User: How can a small helical protein grip a surface that mixes greasy helices with strand edges and charged side chains? The target is a bacterial cyclic nucleotide-binding domain-containing protein.

Target: MTDHLAPFADLPEVAFAAGDVVVREGGTEGALWVLVSGALQVRKGAVVVNAVTRPGALIGEISALLGRPYGATVEATEPSVMRCAANGPALLASNPAIARLVAVGLAERLDFVTSYLADLKQQYGDAPGLTMVSDVLNRLALRQTAPARPGSARDPQPDY

Starting binder: SEELIEELEEKREELKKAREEGDEKTVERLLAEVLIILLEEALEDAEMLEIATQMMEGGAQKIKGGNIEDIVEFAEDIIEILLEYLKSQ

In silico complex, binder last:
Amino acid sequence: MTDHLAPFADLPEVAFAAGDVVVREGGTEGALWVLVSGALQVRKGAVVVNAVTRPGALIGEISALLGRPYGATVEATEPSVMRCAANGPALLASNPAIARLVAVGLAERLDFVTSYLADLKQQYGDAPGLTMVSDVLNRLALRQTAPARPGSARDPQPDY
Amino acid sequence: SEELIEELEEKREELKKAREEGDEKTVERLLAEVLIILLEEALEDAEMLEIATQMMEGGAQKIKGGNIEDIVEFAEDIIEILLEYLKSQ
Repeated sequence: MTDHLAPFADLPEVAFAAGDVVVREGGTEGALWVLVSGALQVRKGAVVVNAVTRPGALIGEISALLGRPYGATVEATEPSVMRCAANGPALLASNPAIARLVAVGLAERLDFVTSYLADLKQQYGDAPGLTMVSDVLNRLALRQTAPARPGSARDPQPDY
Repeated sequence: SEELIEELEEKREELKKAREEGDEKTVERLLAEVLIILLEEALEDAEMLEIATQMMEGGAQKIKGGNIEDIVEFAEDIIEILLEYLKSQ
């Protein structure tokens, strides 16, 4: 929550030019990455699914945890700096703070998806109509961003 | 499953027709339906959980303005991702 980069401070930095690939869908390198500065996009097949700009965002943590190939391609869209653990599994085994940060992030994603699926099914079944989907999608947008409290405007926080 | 793949192909064609006819109500229904399918798959597989979370964040920003073409594009992206995933299983 506070300084998402601090646990990674001892990892080497790597610079990426716009257009460079950080991880490639199907790759098996097992490296874990964290964004220091810049901007990335996440692409599954031909579909760009999100932009990632928040310092501390993790890339490759599920691949490192489960021993699976990367599930998406991640590319820099502008000059970017990342920190890298070349052996993600070893980092997770040797650093409880990072392992806990990854576990908490995944638990939050699961809770988020479970809650929204229940809400969407309820509202779709209870009040089908022209505005229902827009209302659900607006609530999705609000839940994925830190609440916009009076006097505060925060960027969305991607769950990594 | 083959049944879900066939269902998604049918929704893709229905979405195309609704877009052409300007049937915003059907476009919104189809988005809700494919989003439900995406989230259900997300509960079954960690890779899909990651992708679905990314798609919801990106999609929420994309459709924030209420533009029907953005809603169609988001629904099409969901269908494409689901079909690609299911066909690779």

Model: It must cover hydrophobic patches without stranding polar groups. All structures and binding effects here are computed, not measured. Each design mutates the template, the best binder so far.

User: Binder L31 touches target V133, and Q54 hydrogen-bonds to target N50. Does L31I/Q54M help or hurt?

Model: Neither, by prediction. I31 keeps its contact. M54 trades the hydrogen bond for packing on target V42 and V49, perhaps an even exchange.

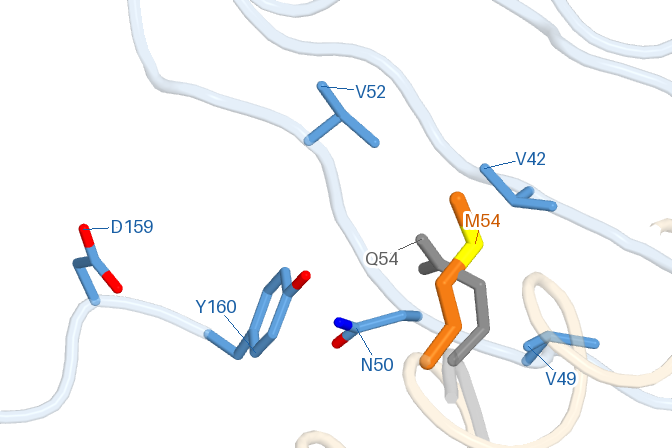
Q54M (old side chain gray, new orange) with target V42, V49 and N50 in blue. The close-ups each come from a single predicted structure, whose polar contacts are dashed; only those that persist from model to model count as bonds in the text.

User: Binder E50 sits near like-charged target E61, Q54 bonds to target N50, M55 touches target V49, and M56 target F112 and L140. Does E50V/Q54H/M55W/M56F tighten or loosen the complex?

Model: Neither; modelled binding is about the same. V50 removes the repulsion and F56 reaches target Y116, but binder E47 loses its salt bridge to target K44. These may cancel.

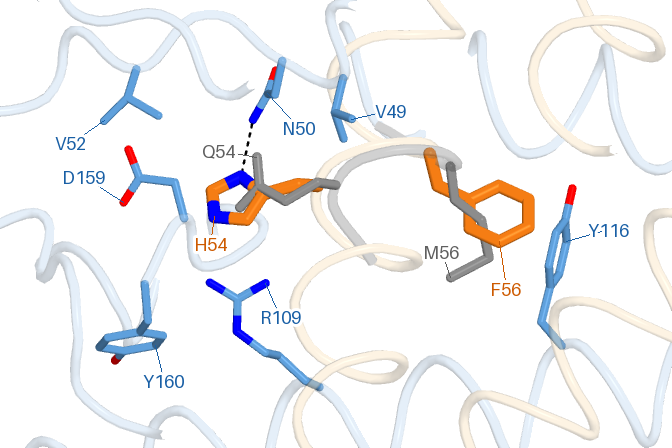
Q54H and M56F with target N50, R109 and Y116.

User: Binder E40 pairs with target K121, and E57 hydrogen-bonds to target N50. Does E40A/E57R compromise recognition?

Model: Yes, predicted recognition suffers. R57 pairs with target D159, but both original bonds disappear, which probably outweighs that gain.

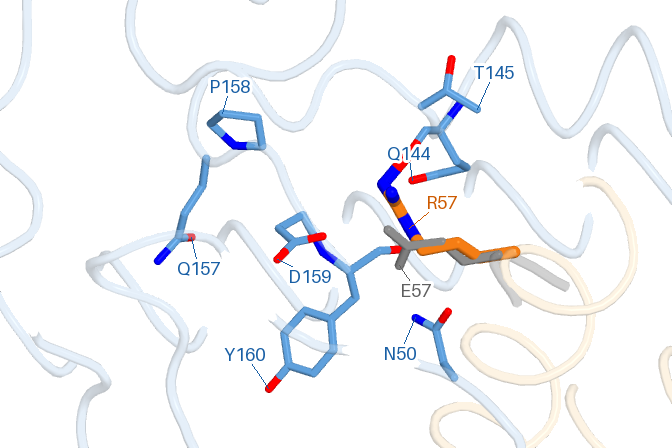
E57R with target N50, D159 and Y160.

User: Binder I51 rests on target K44, and M55 on target V49. Does I51W/M55W make a weaker binder?

Model: Yes, far weaker in the model, although both tryptophans touch more of the target's strands. W55 appeared earlier without net harm, so crowding by W51 is the likelier cause.

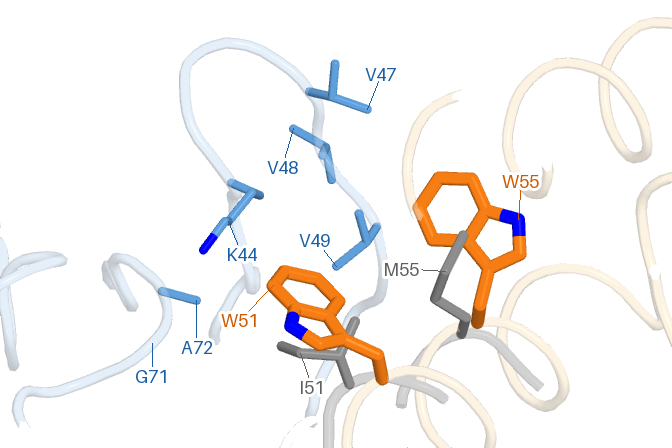
I51W and M55W with target K44, V47 and V49.

User: Consider E28Y/E50S, where binder E28 touches target L130 and E50 neighbors target E61. Does it raise, lower or preserve binding?

Model: It preserves predicted binding. Y28 adds target V133 and S134, and S50 removes the repulsion. Losing the target K44 salt bridge and some packing on target Y124 may offset this.

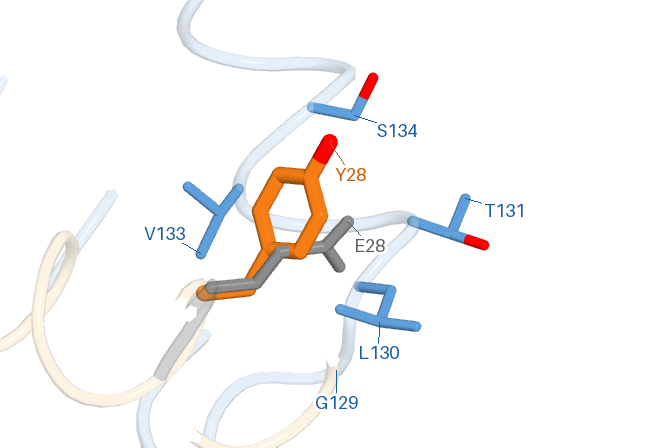
E28Y with target L130, V133 and S134.

User: Binder A32 touches target Y124, and Q54 bonds to target N50. Does A32V/Q54H help or hurt?

Model: It helps predicted binding, and this becomes the template. V32 additionally reaches target V136, while H54 keeps the hydrogen bond and adds target V42. Both plausibly fill spare room, though neither is tested alone.

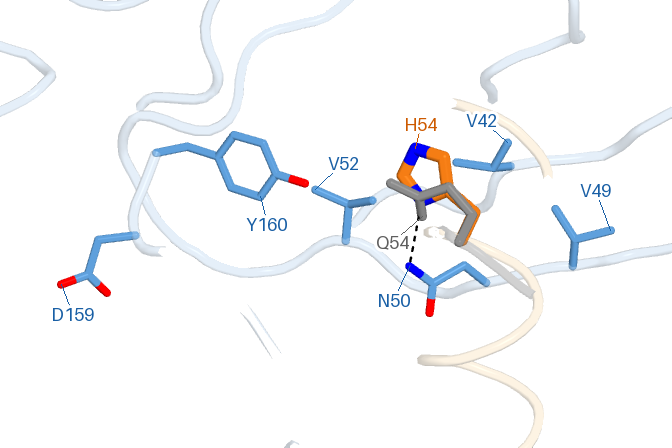
Q54H with target V42, V49 and N50.

User: Binder L39 and L43 pack around target V113, M55 on target V49, and D77 on target V47. Does L39M/L43N/M55I/D77Y tighten or loosen the complex?

Model: It loosens the modelled complex greatly. No reliable arrangement emerges, so contacts cannot identify a culprit.

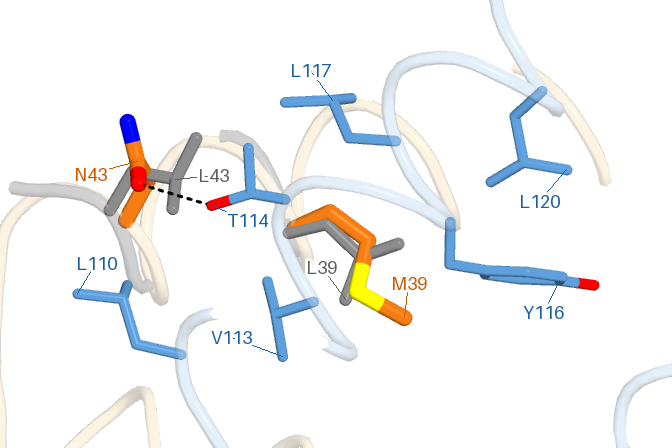
L39M and L43N with target V113, T114 and L117.

User: Binder V32 touches target Y124 and V136, E40 pairs with target K121, M56 packs around target F112, and D77 meets target V47. Does V32E/E40T/M56S/D77L compromise recognition?

Model: Yes, severely, in the prediction. The binder's placement is again uncertain. Putting polar groups on hydrophobic patches while removing a salt bridge could explain it.

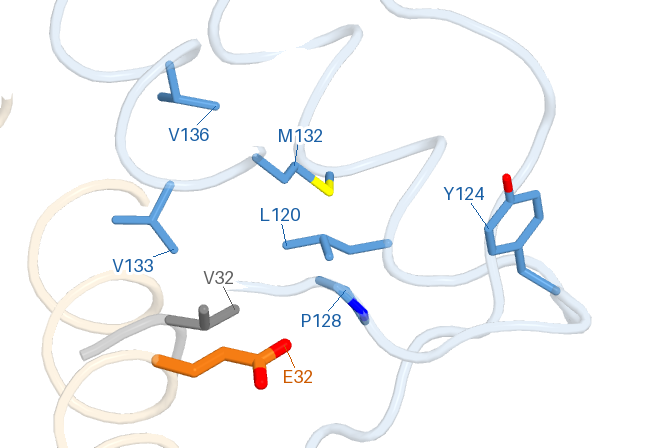
V32E with target Y124, V133 and V136.

User: Binder T53 grazes target R109, and I71 grazes target L137. Does T53D/I71L make a weaker binder?

Model: No, computed binding is essentially unchanged. D53 forms a salt bridge with target R109, while L71 has no lasting contact. The new pair may only repay the cost of shedding water.

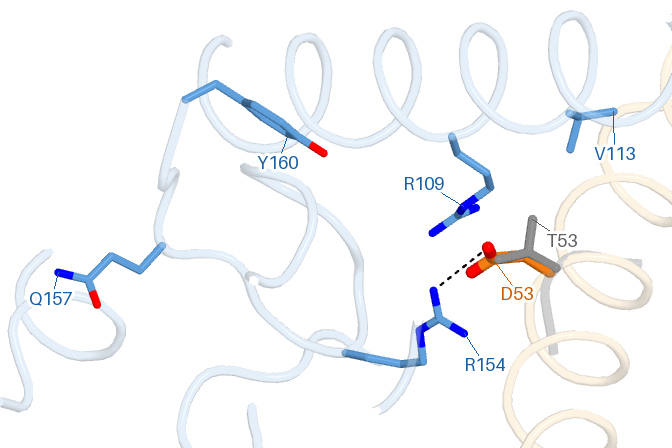
T53D with target R109 and V113.

User: Consider M56Y/E57T. Binder M56 packs on target F112, Y116 and L140, and E57 bonds to target N50. Where does binding go?

Model: The model lowers it. Y56 misses target Y116, and T57 loses the hydrogen bond. E57R lost it too, suggesting that this bond matters.

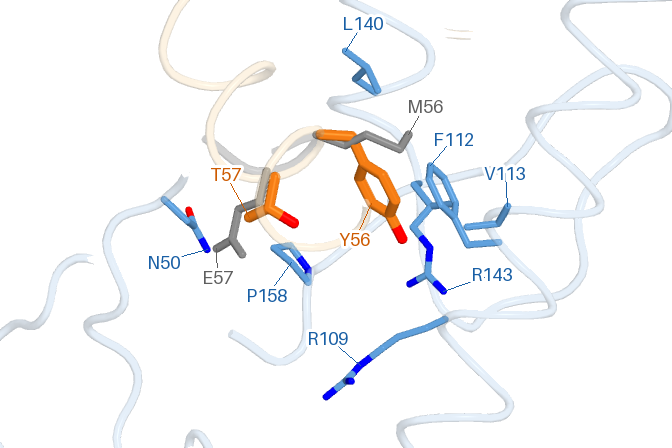
M56Y and E57T with target N50, F112 and L140.

User: Binder K25 has no stable contact, L43 touches target V113 and T114, E47 pairs with target K44, and I81 touches target K44 and V47. Does K25E/L43Q/E47D/I81V help or hurt?

Model: It helps, by prediction, and becomes the template. Q43 hydrogen-bonds to target T114 and packs on target L117. D47 switches to target R68, V81 keeps its partners, and E25 remains uninvolved. Better polar pairing is plausible, but the credit cannot be divided.

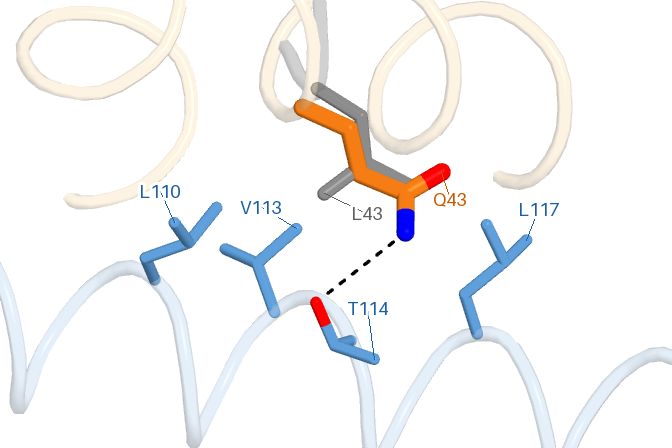
L43Q with target V113, T114 and L117.

User: Binder I36 packs on target L117 and L120, and L39 on target V113, Y116 and L117. Does I36F/L39R tighten or loosen the complex?

Model: It loosens the predicted complex. F36 reaches target L140 and R39 target T114, but the binder shifts, losing its salt bridge to target K121. Bulk and charge probably fit this hydrophobic stretch poorly.

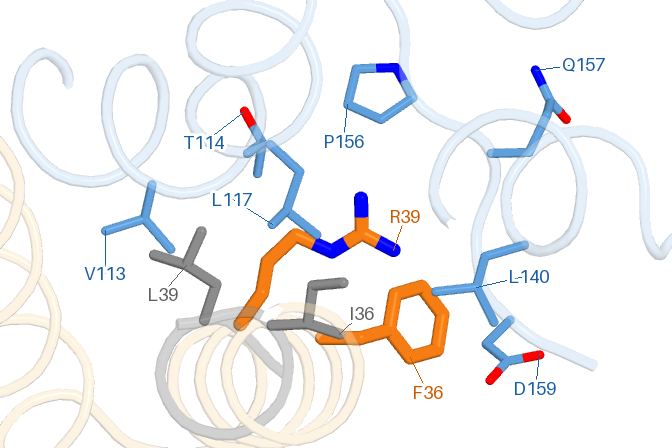
I36F and L39R with target V113, T114, L117 and L140.

User: Binder I36 touches target L117 and L120, A46 grazes target I62 and L66, H54 bonds to target N50, and M56 packs around target F112. Does I36W/A46Y/H54Q/M56Y compromise recognition?

Model: Yes, modelled recognition falls sharply. Q54 and Y56 retain their partners, but W36 leaves target L117. Y46 packs on target I62 and L66, while neighboring binder D45 loses its salt bridge to target R68. The large rings may displace their neighbors.

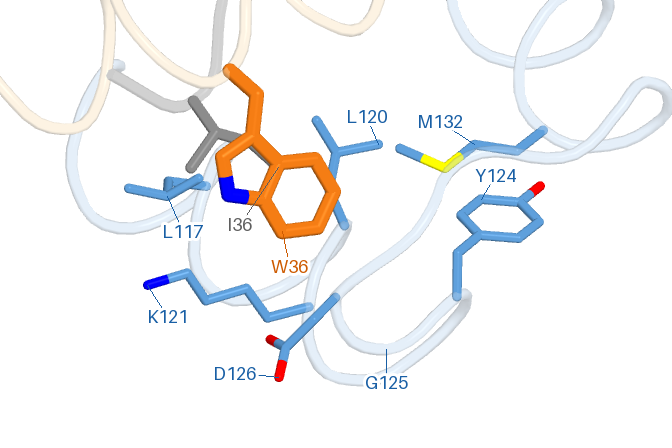
I36W with target L117, L120, K121 and M132.

User: Binder E20 has no regular partner, and A46 skims target I62 and L66. Does E20K/A46P make a weaker binder?

Model: No, predicted binding holds about level. K20 stays uninvolved, and P46 packs on both target residues. Proline is probably tolerated because this position begins a helix.

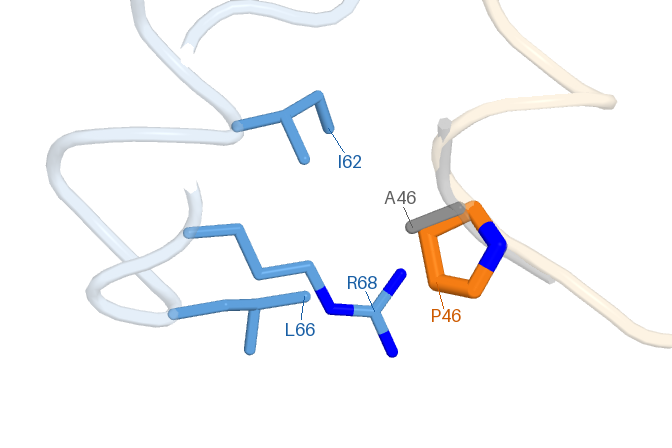
A46P with target I62, L66 and R68.

User: Consider L35I/Q61R. Binder L35 brushes target L120 and L140, and Q61 brushes target T145. Is binding raised, lowered or preserved?

Model: Preserved, in the model. I35 remains marginal. R61 hydrogen-bonds to target N50, which may add little because that residue already has several partners.

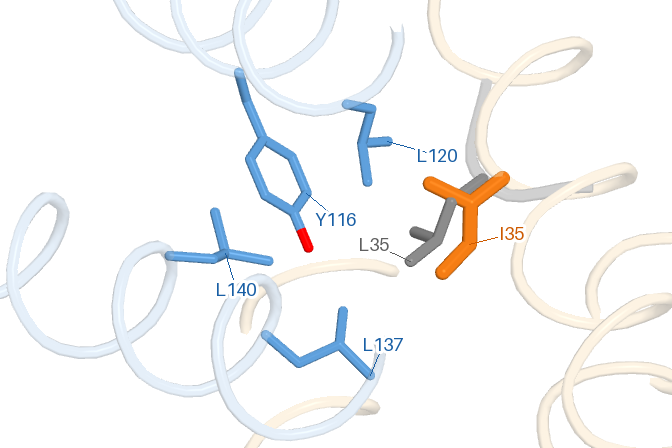
L35I with target L120 and L140.

User: Binder E28 touches target L137, Q43 bonds to target T114, H54 bonds to target N50, and D77 touches target V47. Does E28F/Q43M/H54T/D77V help or hurt?

Model: It hurts predicted binding badly. F28 moves to target L130 and V133, M43 loses its hydrogen bond, and V77 makes only glancing contact. T54 bonds to target N50 through backbone, while binder E57 and G58 lose their bonds to it. This depleted polar network is a likely cause.

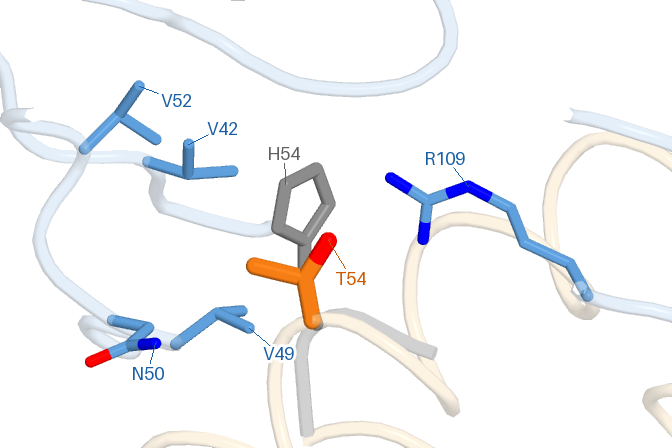
H54T with target V42, V49 and N50.

User: Which design is best overall?

Model: The one carrying K25E/A32V/L43Q/E47D/Q54H/I81V, predicted to bind far better than the start, with a confidently modelled interface.

Final binder: SEELIEELEEKREELKKAREEGDEETVERLLVEVLIILLEEAQEDADMLEIATHMMEGGAQKIKGGNIEDIVEFAEDIIEVLLEYLKSQ

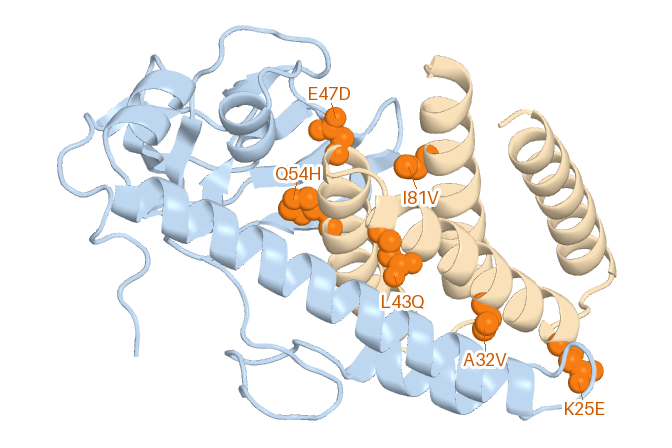
The final complex, with target pale blue, binder pale orange and mutated side chains as orange spheres.

User: What does this target want from a binder?

Model: The predictions favor modest hydrophobic side chains against the target's helices: binder V32, I36, L39, L49 and M56 cover target V113, Y116, L117, Y124 and their neighbors. Around these, they favor matched polar groups. Binder E40 pairs with target K121, D45 and D47 with target R68, and Q43 with target T114, while binder H54, E57 and G58 hydrogen-bond to target N50.

They disfavor designs with aromatics at binder 36, tryptophan at 51, charge at 32 or 39, or replacements for E40, E57 or D77, although these mutations always come in combination. Extra contacts alone do not ensure better predicted binding.